# Tuning a nanobody against a Peptococcaceae ribosome-associated protein

A lone glutamate is the only charged residue at this site on a ribosome-associated protein from Peptococcaceae. It sits in a loop, on a surface otherwise made of greasy methionines, other nonpolar residues and neutral polar groups.

Target sequence: MTEKIRVPFRVKVQSEIRLDQFLKWANVSGSGGQSKMMIQSGMVKVNHVVETRRGKMLKDNDLVEVEGAGSFLVCQEV

Starting nanobody (VHH): QVQLQESGGGLVEAGGSLRLSCLGSGLTISYYVMGWFRQAPGKEREFVASISSSGGTTNYADSVKGRFTISRDNAKNTVYLQMSSLKPEDTAVYYCAGVAPYRSVVWGQGTQVTVSS

Here is the predicted structure of the unmutated complex.
């Protein structure tokens, strides 16, 4: 096994959510400004692709990976 | 108190080169994604470049791709921005920043870069 296998944190959201809002909601970021910086700096992947658009809309089952924090699975409540 | 100290700014002719340095004087940069941001008068601070904590991944704003190179030396606790083919529109105060989850963004004091035509 050449890499760690980790179960993503499941994060429940009530509706469609922007990537920057999601980082705050998941407590990875303490503010919108920090979220913006993290995203613009290439620290965040959505579905294994670096995402630099803070306003990227997340969908149910999107995987958000954050350098230094791990992986977060979007669980949209219906 | 100062945690990041930028240096290497100055006046340079268009087409010229300049190397900025950012020393982590009160910060251990190996815990952070390090970035460079810039702010021209009357404009919002904008992203320039970033480098992962290990140095394995870099990102650049479209406006600087192919002209600027970010690098880091964690053993020297320093981040660099090599700027080449400079244009008047690159004129700005350049800020070093440390970005990490669960921690506040750490900003440097800024260094002025002025590109004359």
């Amino acid at each position: 096994m050449t890499e760690k296998i980790r179960v993503p944190f499941r994060v429940k959201v009530q509706s469609e959510i922007r990537l920057d809002q999601f980082l705050k909601w998941a407590n990875v970021s303490g503010s919108g400004g920090q979220s913006k910086m993290m995203i613009q700096s290439g620290m965040v992947k959505v579905n294994h692709v670096v995402e630099t658009r803070r306003g990227k809309m997340l969908k149910d089952n999107d995987l958000v990976e954050v350098e230094g924090a791990g992986s977060f699975l979007v669980c949209q409540e219906v | 108190q100062v945690q990041l100290q930028e240096s290497g700014g100055g006046l340079v002719e268009a087409g010229g080169s300049l190397r900025l340095s950012c020393l982590g004087s009160g910060l251990t940069i190996s815990y952070y994604v390090m970035g460079w941001f810039r702010q021209a008068p009357g404009k919002e601070r904008e992203f320039v470049a970033s480098i992962s904590s290990s140095g394995g991944t870099t990102n650049y704003a479209d406006s600087v791709k192919g002209r600027f190179t970010i690098s880091r030396d964690n053993a020297k606790n320093t981040v660099y921005l090599q700027m080449s083919s400079l244009k008047p529109e690159d004129t700005a105060v350049y800020y070093c920043a440390g970005v990490a989850p669960y921690r506040s963004v750490v900003w440097g004091q800024g260094t002025q870069v002025t590109v004359s035509s």

Every structure and every effect on binding described here comes from computation, with no experiment behind it. Numbering runs sequentially along each chain, without an antibody scheme. Mutations are always in the nanobody, and each round is compared with the parent, the best design so far.

## Round 1: p.Pro101Leu and p.Val105Gln

In CDR3, Pro101 rests against target Gly68 and Ala69, and Val105 against target Gln34 and Met37. Changing them to leucine and glutamine gives a large predicted loss. The variant cannot be placed reliably, so contacts offer no explanation. Lost loop rigidity or a polar group beside methionine could each contribute.

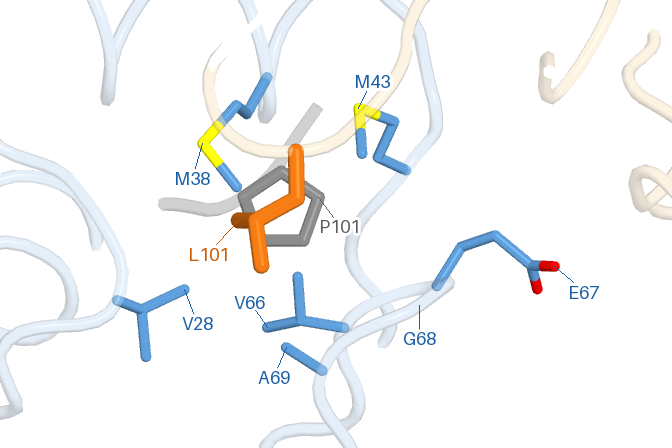
The p.Pro101Leu site, with the old side chain gray, the new one orange, and target residues including Gly68 and Ala69 blue. These views use one predicted model apiece and draw its polar contacts as dashes; only those that persist from model to model count as bonds in the text.

## Round 2: p.Val99Ile and p.Pro101Val

Val99 in CDR3 touches target Met37, Met38 and Met43, while Pro101 meets target Gly68 and Ala69. With isoleucine and valine in their places, predicted affinity is essentially unchanged, and the parent stays. Val101 keeps proline's partners, but Ile99 loses Met38, and nanobody Tyr102 loses its backbone hydrogen bond to target Val28. These modest hydrophobic swaps seem tolerable together.

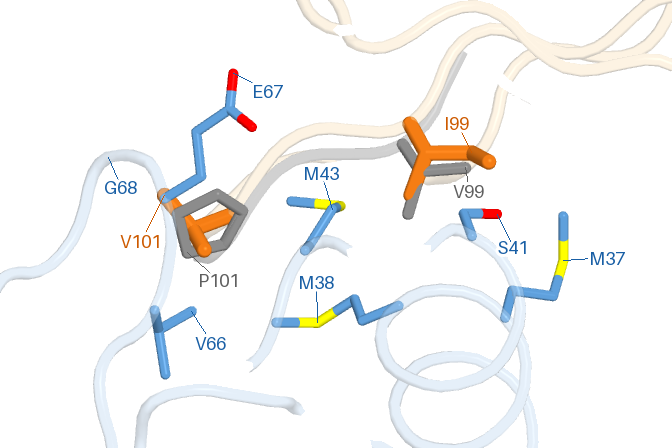
The p.Val99Ile and p.Pro101Val sites with target Met37, Met38, Met43 and Gly68.

## Round 3: p.Val33Pro

Proline replaces CDR1 Val33, which lies against target Met43 and Glu67. The modelled interaction gets much weaker, and no dependable binding arrangement emerges. Proline restricts the backbone and removes its amide hydrogen, which may distort this end of CDR1.

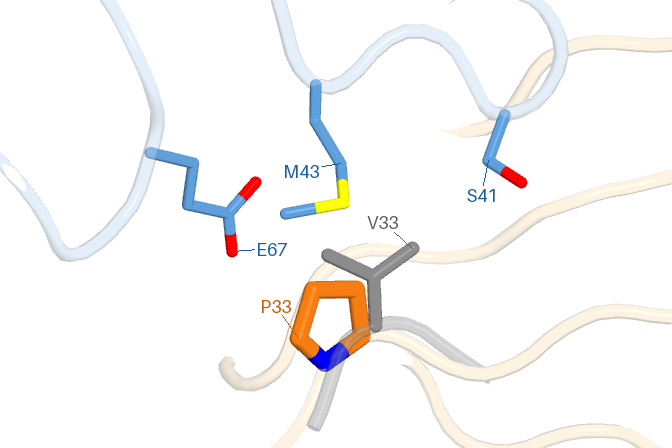
The p.Val33Pro variant laid onto the parent's pose, beside target Ser41, Met43 and Glu67.

## Round 4: p.Ser53Met

Ser53 in CDR2 hydrogen-bonds to target Glu67 through both backbone and side chain. Methionine here is predicted to improve binding, and this variant becomes the parent. Met53 keeps the backbone bond and lies along Glu67. Covering the glutamate's carbon stem may be worth more than a hydroxyl bond for which water competes.

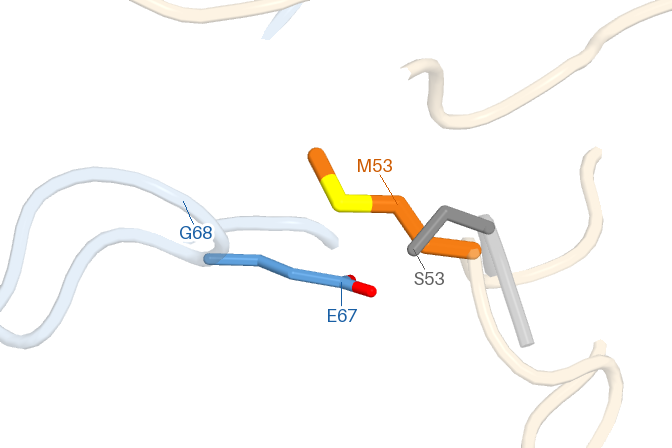
The p.Ser53Met site with target Glu67 and Gly68.

## Round 5: p.Ala100Pro and p.Val105Ile

The backbone of CDR3 Ala100 hydrogen-bonds to target Gln34, and Val105 touches target Gln34 and Met37. Predicted affinity is lower after this pair of mutations. Ile105 retains both partners, but Pro100 only grazes the target, and nanobody Val99 loses target Met37. Proline cannot donate a backbone hydrogen bond, making it a plausible cause, though neither mutation is tested alone.

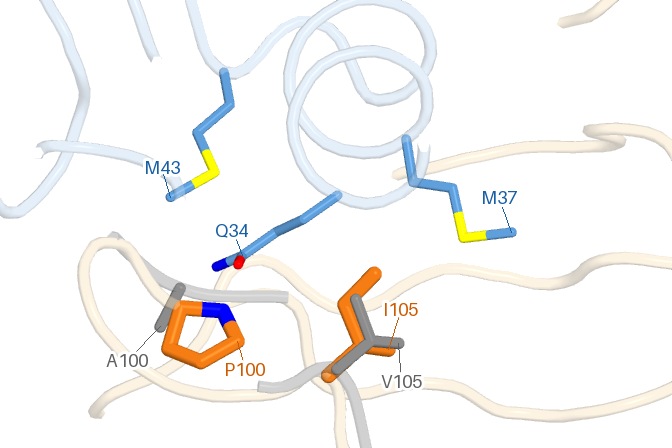
The p.Ala100Pro and p.Val105Ile sites with target Gln34, Met37 and Met43.

## Round 6: p.Met53Ser and p.Val105Gly

Met53, which covers target Glu67, returns to serine, while Val105, against target Gln34 and Met37, becomes glycine. The result is a predicted loss. Ser53 now scarcely reaches Glu67, Gly105 only brushes Met37, and nanobody framework Phe37 also loses that methionine. Packing appears to thin in both regions.

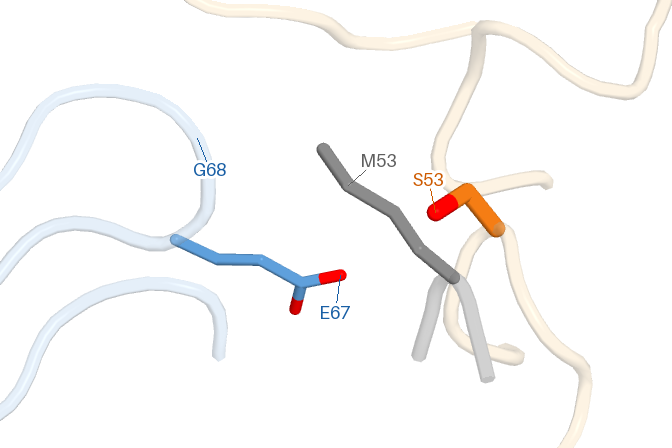
The p.Met53Ser site beside target Glu67 and Gly68.

## Round 7: p.Val33Ala and p.Ser52Leu

CDR1 Val33 contacts target Met43 and Glu67, whereas CDR2 Ser52 only skims the glutamate. Shrinking the first and enlarging the second yields a predicted gain, and both mutations are carried forward.

Ala33 still touches Met43, and Leu52 settles against both Met43 and Glu67. Nanobody Ser54 gains a backbone hydrogen bond to Glu67, and Pro101 now reaches target Met38. Leucine's branched hydrocarbon suits a methionine surface, and the smaller alanine may make room for it.

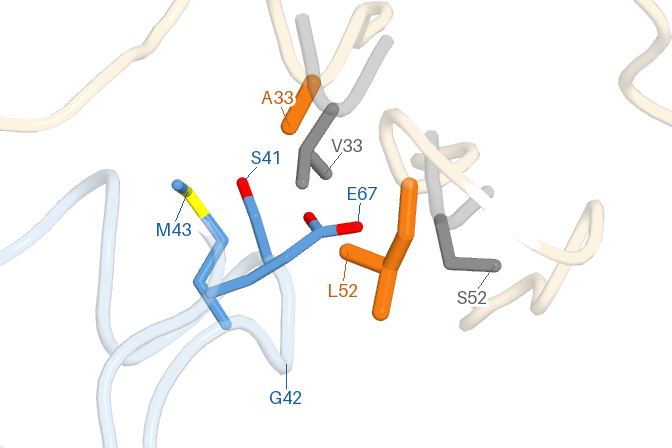
The p.Val33Ala and p.Ser52Leu sites with target Ser41, Gly42, Met43 and Glu67.

## Round 8: p.Pro101Val and p.Arg103Phe

In CDR3, Pro101 now touches target Met38, Gly68 and Ala69, and the Arg103 backbone bonds to target Gln34. Mutating both is predicted to impair binding severely. Phe103 keeps the backbone bond, Val101 trades Met38 for target Val28, and nanobody Tyr102 loses its packing and hydrogen bond with Val28. Round 2 tolerates Val101 and the loss of that bond, so the difference may lie in Phe103, the lost packing or the changed background.

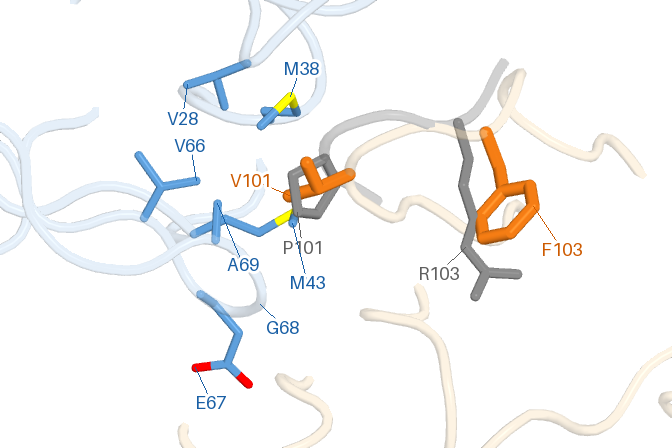
The p.Pro101Val and p.Arg103Phe sites with target Val28, Met38, Gly68 and Ala69.

## Round 9: p.Tyr32Phe

This mutation removes the hydroxyl from CDR1 Tyr32, which has no consistent contact with the target. Predicted affinity stays about level, and the parent is retained. Phe32 makes no lasting contact either, which probably explains why the hydroxyl matters so little.

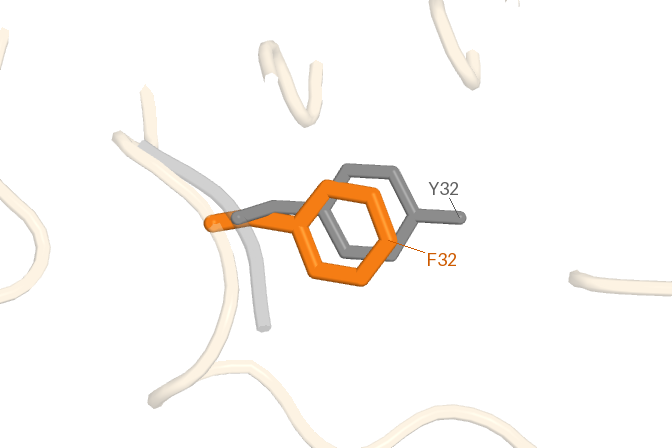
The p.Tyr32Phe site, with no target residue near enough to draw.

## Round 10: p.Leu52Lys and p.Pro101Trp

Lysine replaces Leu52, which covers target Met43 and Glu67, and tryptophan replaces Pro101, beside target Met38, Gly68 and Ala69. A large predicted loss follows, with no trustworthy model of the complex. Lysine might in principle pair with the glutamate, but a charge against methionine, or a bulky indole in proline's place, could outweigh that.

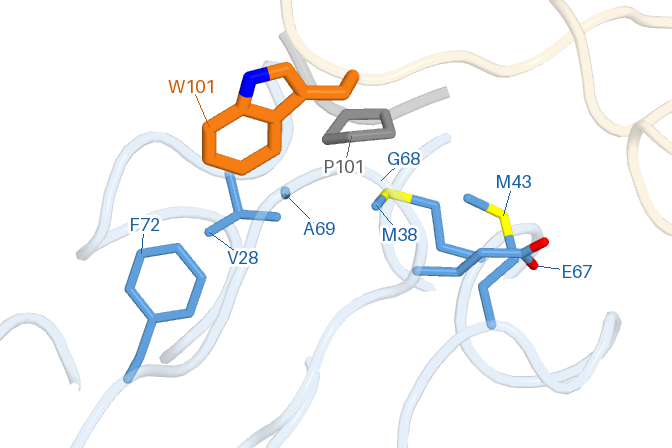
The p.Pro101Trp site with target Met38, Gly68, Ala69 and Phe72.

## Round 11: p.Leu52Ser

Leu52, in contact with target Met43 and Glu67, reverts to serine while nanobody Ala33 remains. Predicted affinity is far lower. Ser52 makes only glancing contact with target Ser41 and Glu67. This single change shows that leucine matters greatly in the Ala33 background, probably by supplying nonpolar cover that serine cannot.

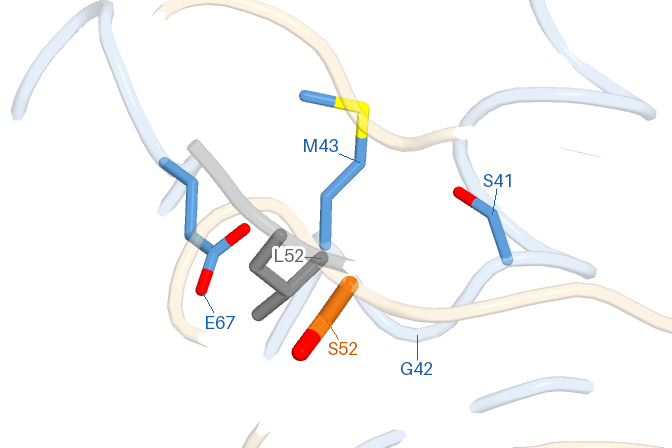
The p.Leu52Ser site with target Ser41, Gly42, Met43 and Glu67.

## Round 12: p.Tyr102Lys

Tyr102 in CDR3 lies against target Asn27, Val28 and Ala69, and shares a backbone-to-backbone hydrogen bond with Val28. With lysine, the modelled interaction gets weaker. Lys102 preserves the bond and the Val28 contact but loses Asn27 and Ala69. A broad aromatic ring seems to span this patch better than a slender charged chain.

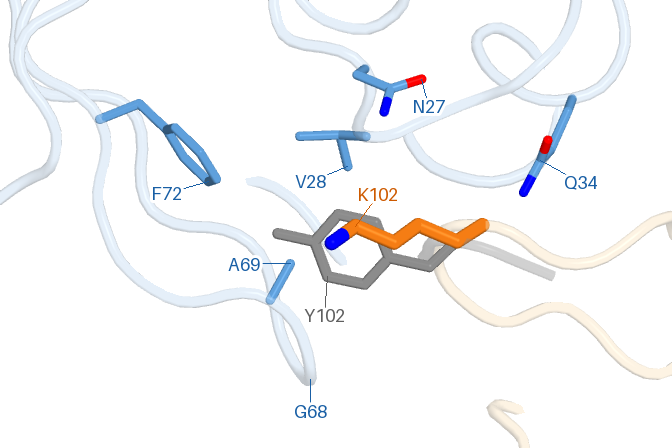
The p.Tyr102Lys site with target Asn27, Val28 and Ala69.

## Round 13: p.Val99Trp and p.Pro101Met

Val99 sits among target Met37, Met38 and Met43, and Pro101 adjoins target Met38, Gly68 and Ala69. Enlarging both is predicted to impair binding greatly. The variant's placement is too uncertain to read contacts from. Crowding is a reasonable guess, although it cannot be pinned on either residue.

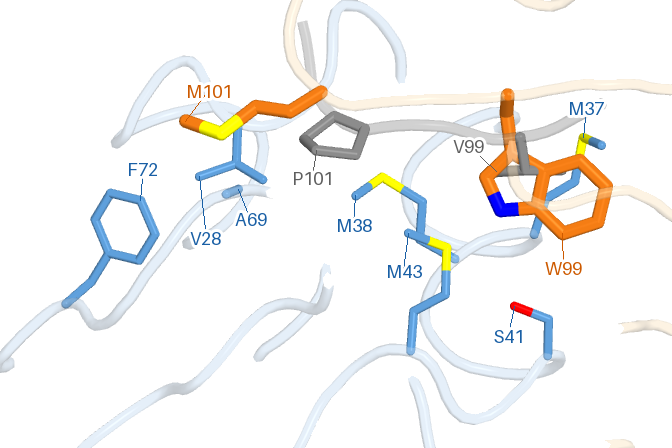
The p.Val99Trp and p.Pro101Met sites with target Met37, Met38, Met43 and Ala69.

## Round 14: p.Ala33Asn and p.Asn59Gln

Ala33 touches target Met43, while CDR2 Asn59 only brushes target Ser41 and Gly42. Together, these mutations bring a large predicted loss. Asn33 still meets Met43 and Gln59 rests on Ser41, but the Met53 backbone bond to target Glu67 disappears. Nanobody Val99 and Pro101 also lose target Met37 and Met38, respectively. A polar amide beside Met43 may shift the whole fit, though Gln59 could contribute.

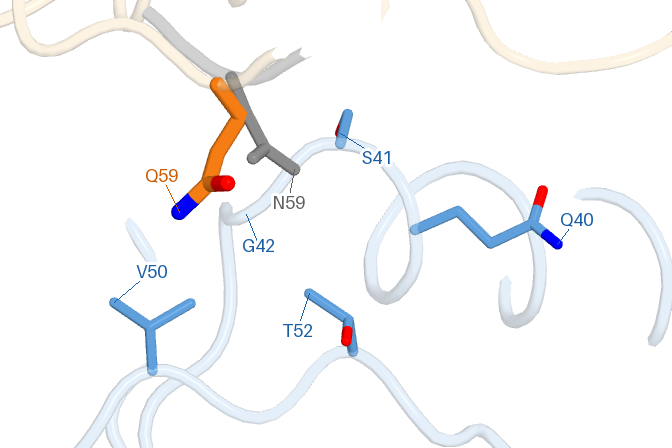
The p.Asn59Gln site with target Gln40, Ser41, Gly42 and Thr52.

## Round 15: p.Pro101Arg and p.Tyr102Leu

Between them, CDR3 Pro101 and Tyr102 cover target Asn27, Val28, Met38, Gly68 and Ala69. With arginine and leucine substituted, predicted affinity is much lower, and no credible complex is found. Introducing a long charged residue while removing the neighbouring ring probably suits this largely nonpolar patch poorly.

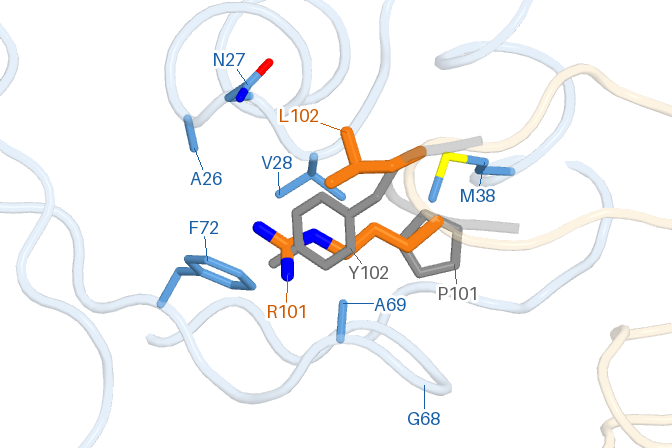
The p.Pro101Arg and p.Tyr102Leu sites with target Asn27, Val28, Met38 and Ala69.

## Round 16: p.Asn59Arg and p.Val105Pro

Asn59 has only marginal contact with target Ser41 and Gly42, and Val105 leans on target Gln34 and Met37. The modelled interaction gets stronger with these mutations, and both enter the parent.

Arg59 hydrogen-bonds to the backbone of target Gln40 and lies against target Thr52. Pro105 keeps valine's partners, although nanobody Met53 loses target Gly68 and Val99 loses target Met43. Arginine's reach and proline's stiffening of CDR3 could both help, and their contributions are not separated.

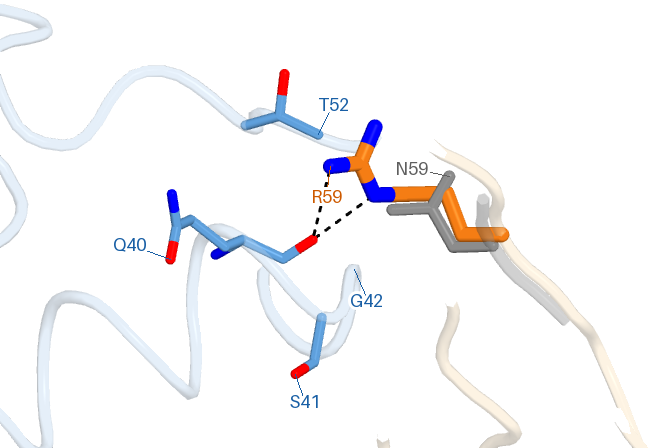
The p.Asn59Arg site with target Gln40, Ser41, Gly42 and Thr52.

## Round 17: p.Ser50Arg and p.Leu52Pro

In CDR2, Ser50 nestles against target Ser41 and hydrogen-bonds to its backbone, while Leu52 covers target Met43 and Glu67. The pair of mutations produces a large predicted loss and leaves the binding geometry unresolved. Arginine may not fit serine's small space, and proline may bend the backbone while giving up leucine's cover.

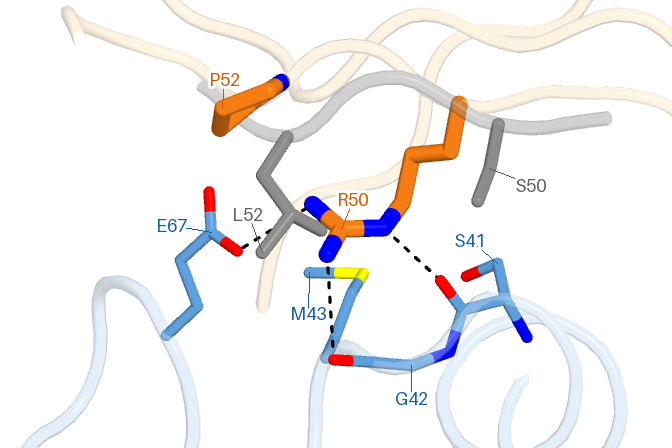
The p.Ser50Arg and p.Leu52Pro sites with target Ser41, Gly42, Met43 and Glu67.

## The resulting design and what the target wants

The best design is the round 16 variant, carrying p.Val33Ala, p.Ser52Leu, p.Ser53Met, p.Asn59Arg and p.Val105Pro. It shows a large predicted gain over the start, and its interface is modelled with confidence.

Final sequence: QVQLQESGGGLVEAGGSLRLSCLGSGLTISYYAMGWFRQAPGKEREFVASILMSGGTTRYADSVKGRFTISRDNAKNTVYLQMSSLKPEDTAVYYCAGVAPYRSPVWGQGTQVTVSS

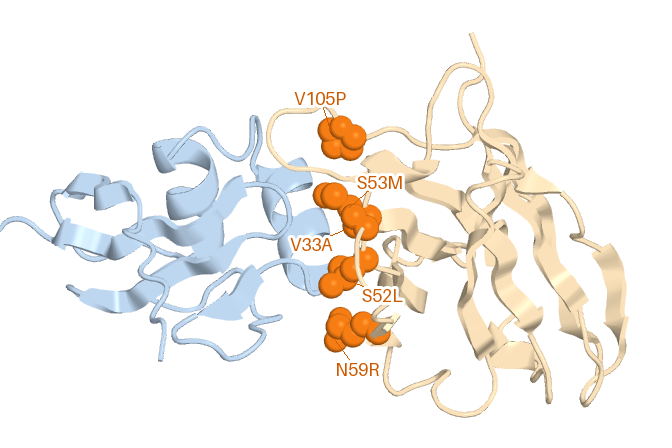
The final complex, with the target pale blue, the nanobody pale orange, and side chains that differ from the start as orange spheres.

Around target Met43 and Glu67, the predictions favor nonpolar cover combined with hydrogen bonds. Nanobody Leu52 and Met53 have the clearest individual support, with a small Ala33 alongside and Ser54 bonding to the glutamate. At target Gln40 and Ser41, the favored design uses a compact Ser50 and a long Arg59 to bond to the backbone, with framework Phe47 adding packing.

Along the target helix bearing Gln34, Met37 and Met38, the models favor compact nonpolar residues at nanobody positions 99, 101 and 105, backed by framework Phe37 and Trp107. The backbones of nanobody Ala100 and Arg103 hold target Gln34, and an aromatic Tyr102 spans target Asn27, Val28 and Ala69.

The predictions argue against proline at nanobody position 33, serine at 52 alongside Ala33, and lysine at 102. With less certainty, because the mutations come in pairs, they also discourage bulky residues at 50, 99 or 101, asparagine at 33, phenylalanine at 103, glycine or glutamine at 105, and proline at 52 or 100.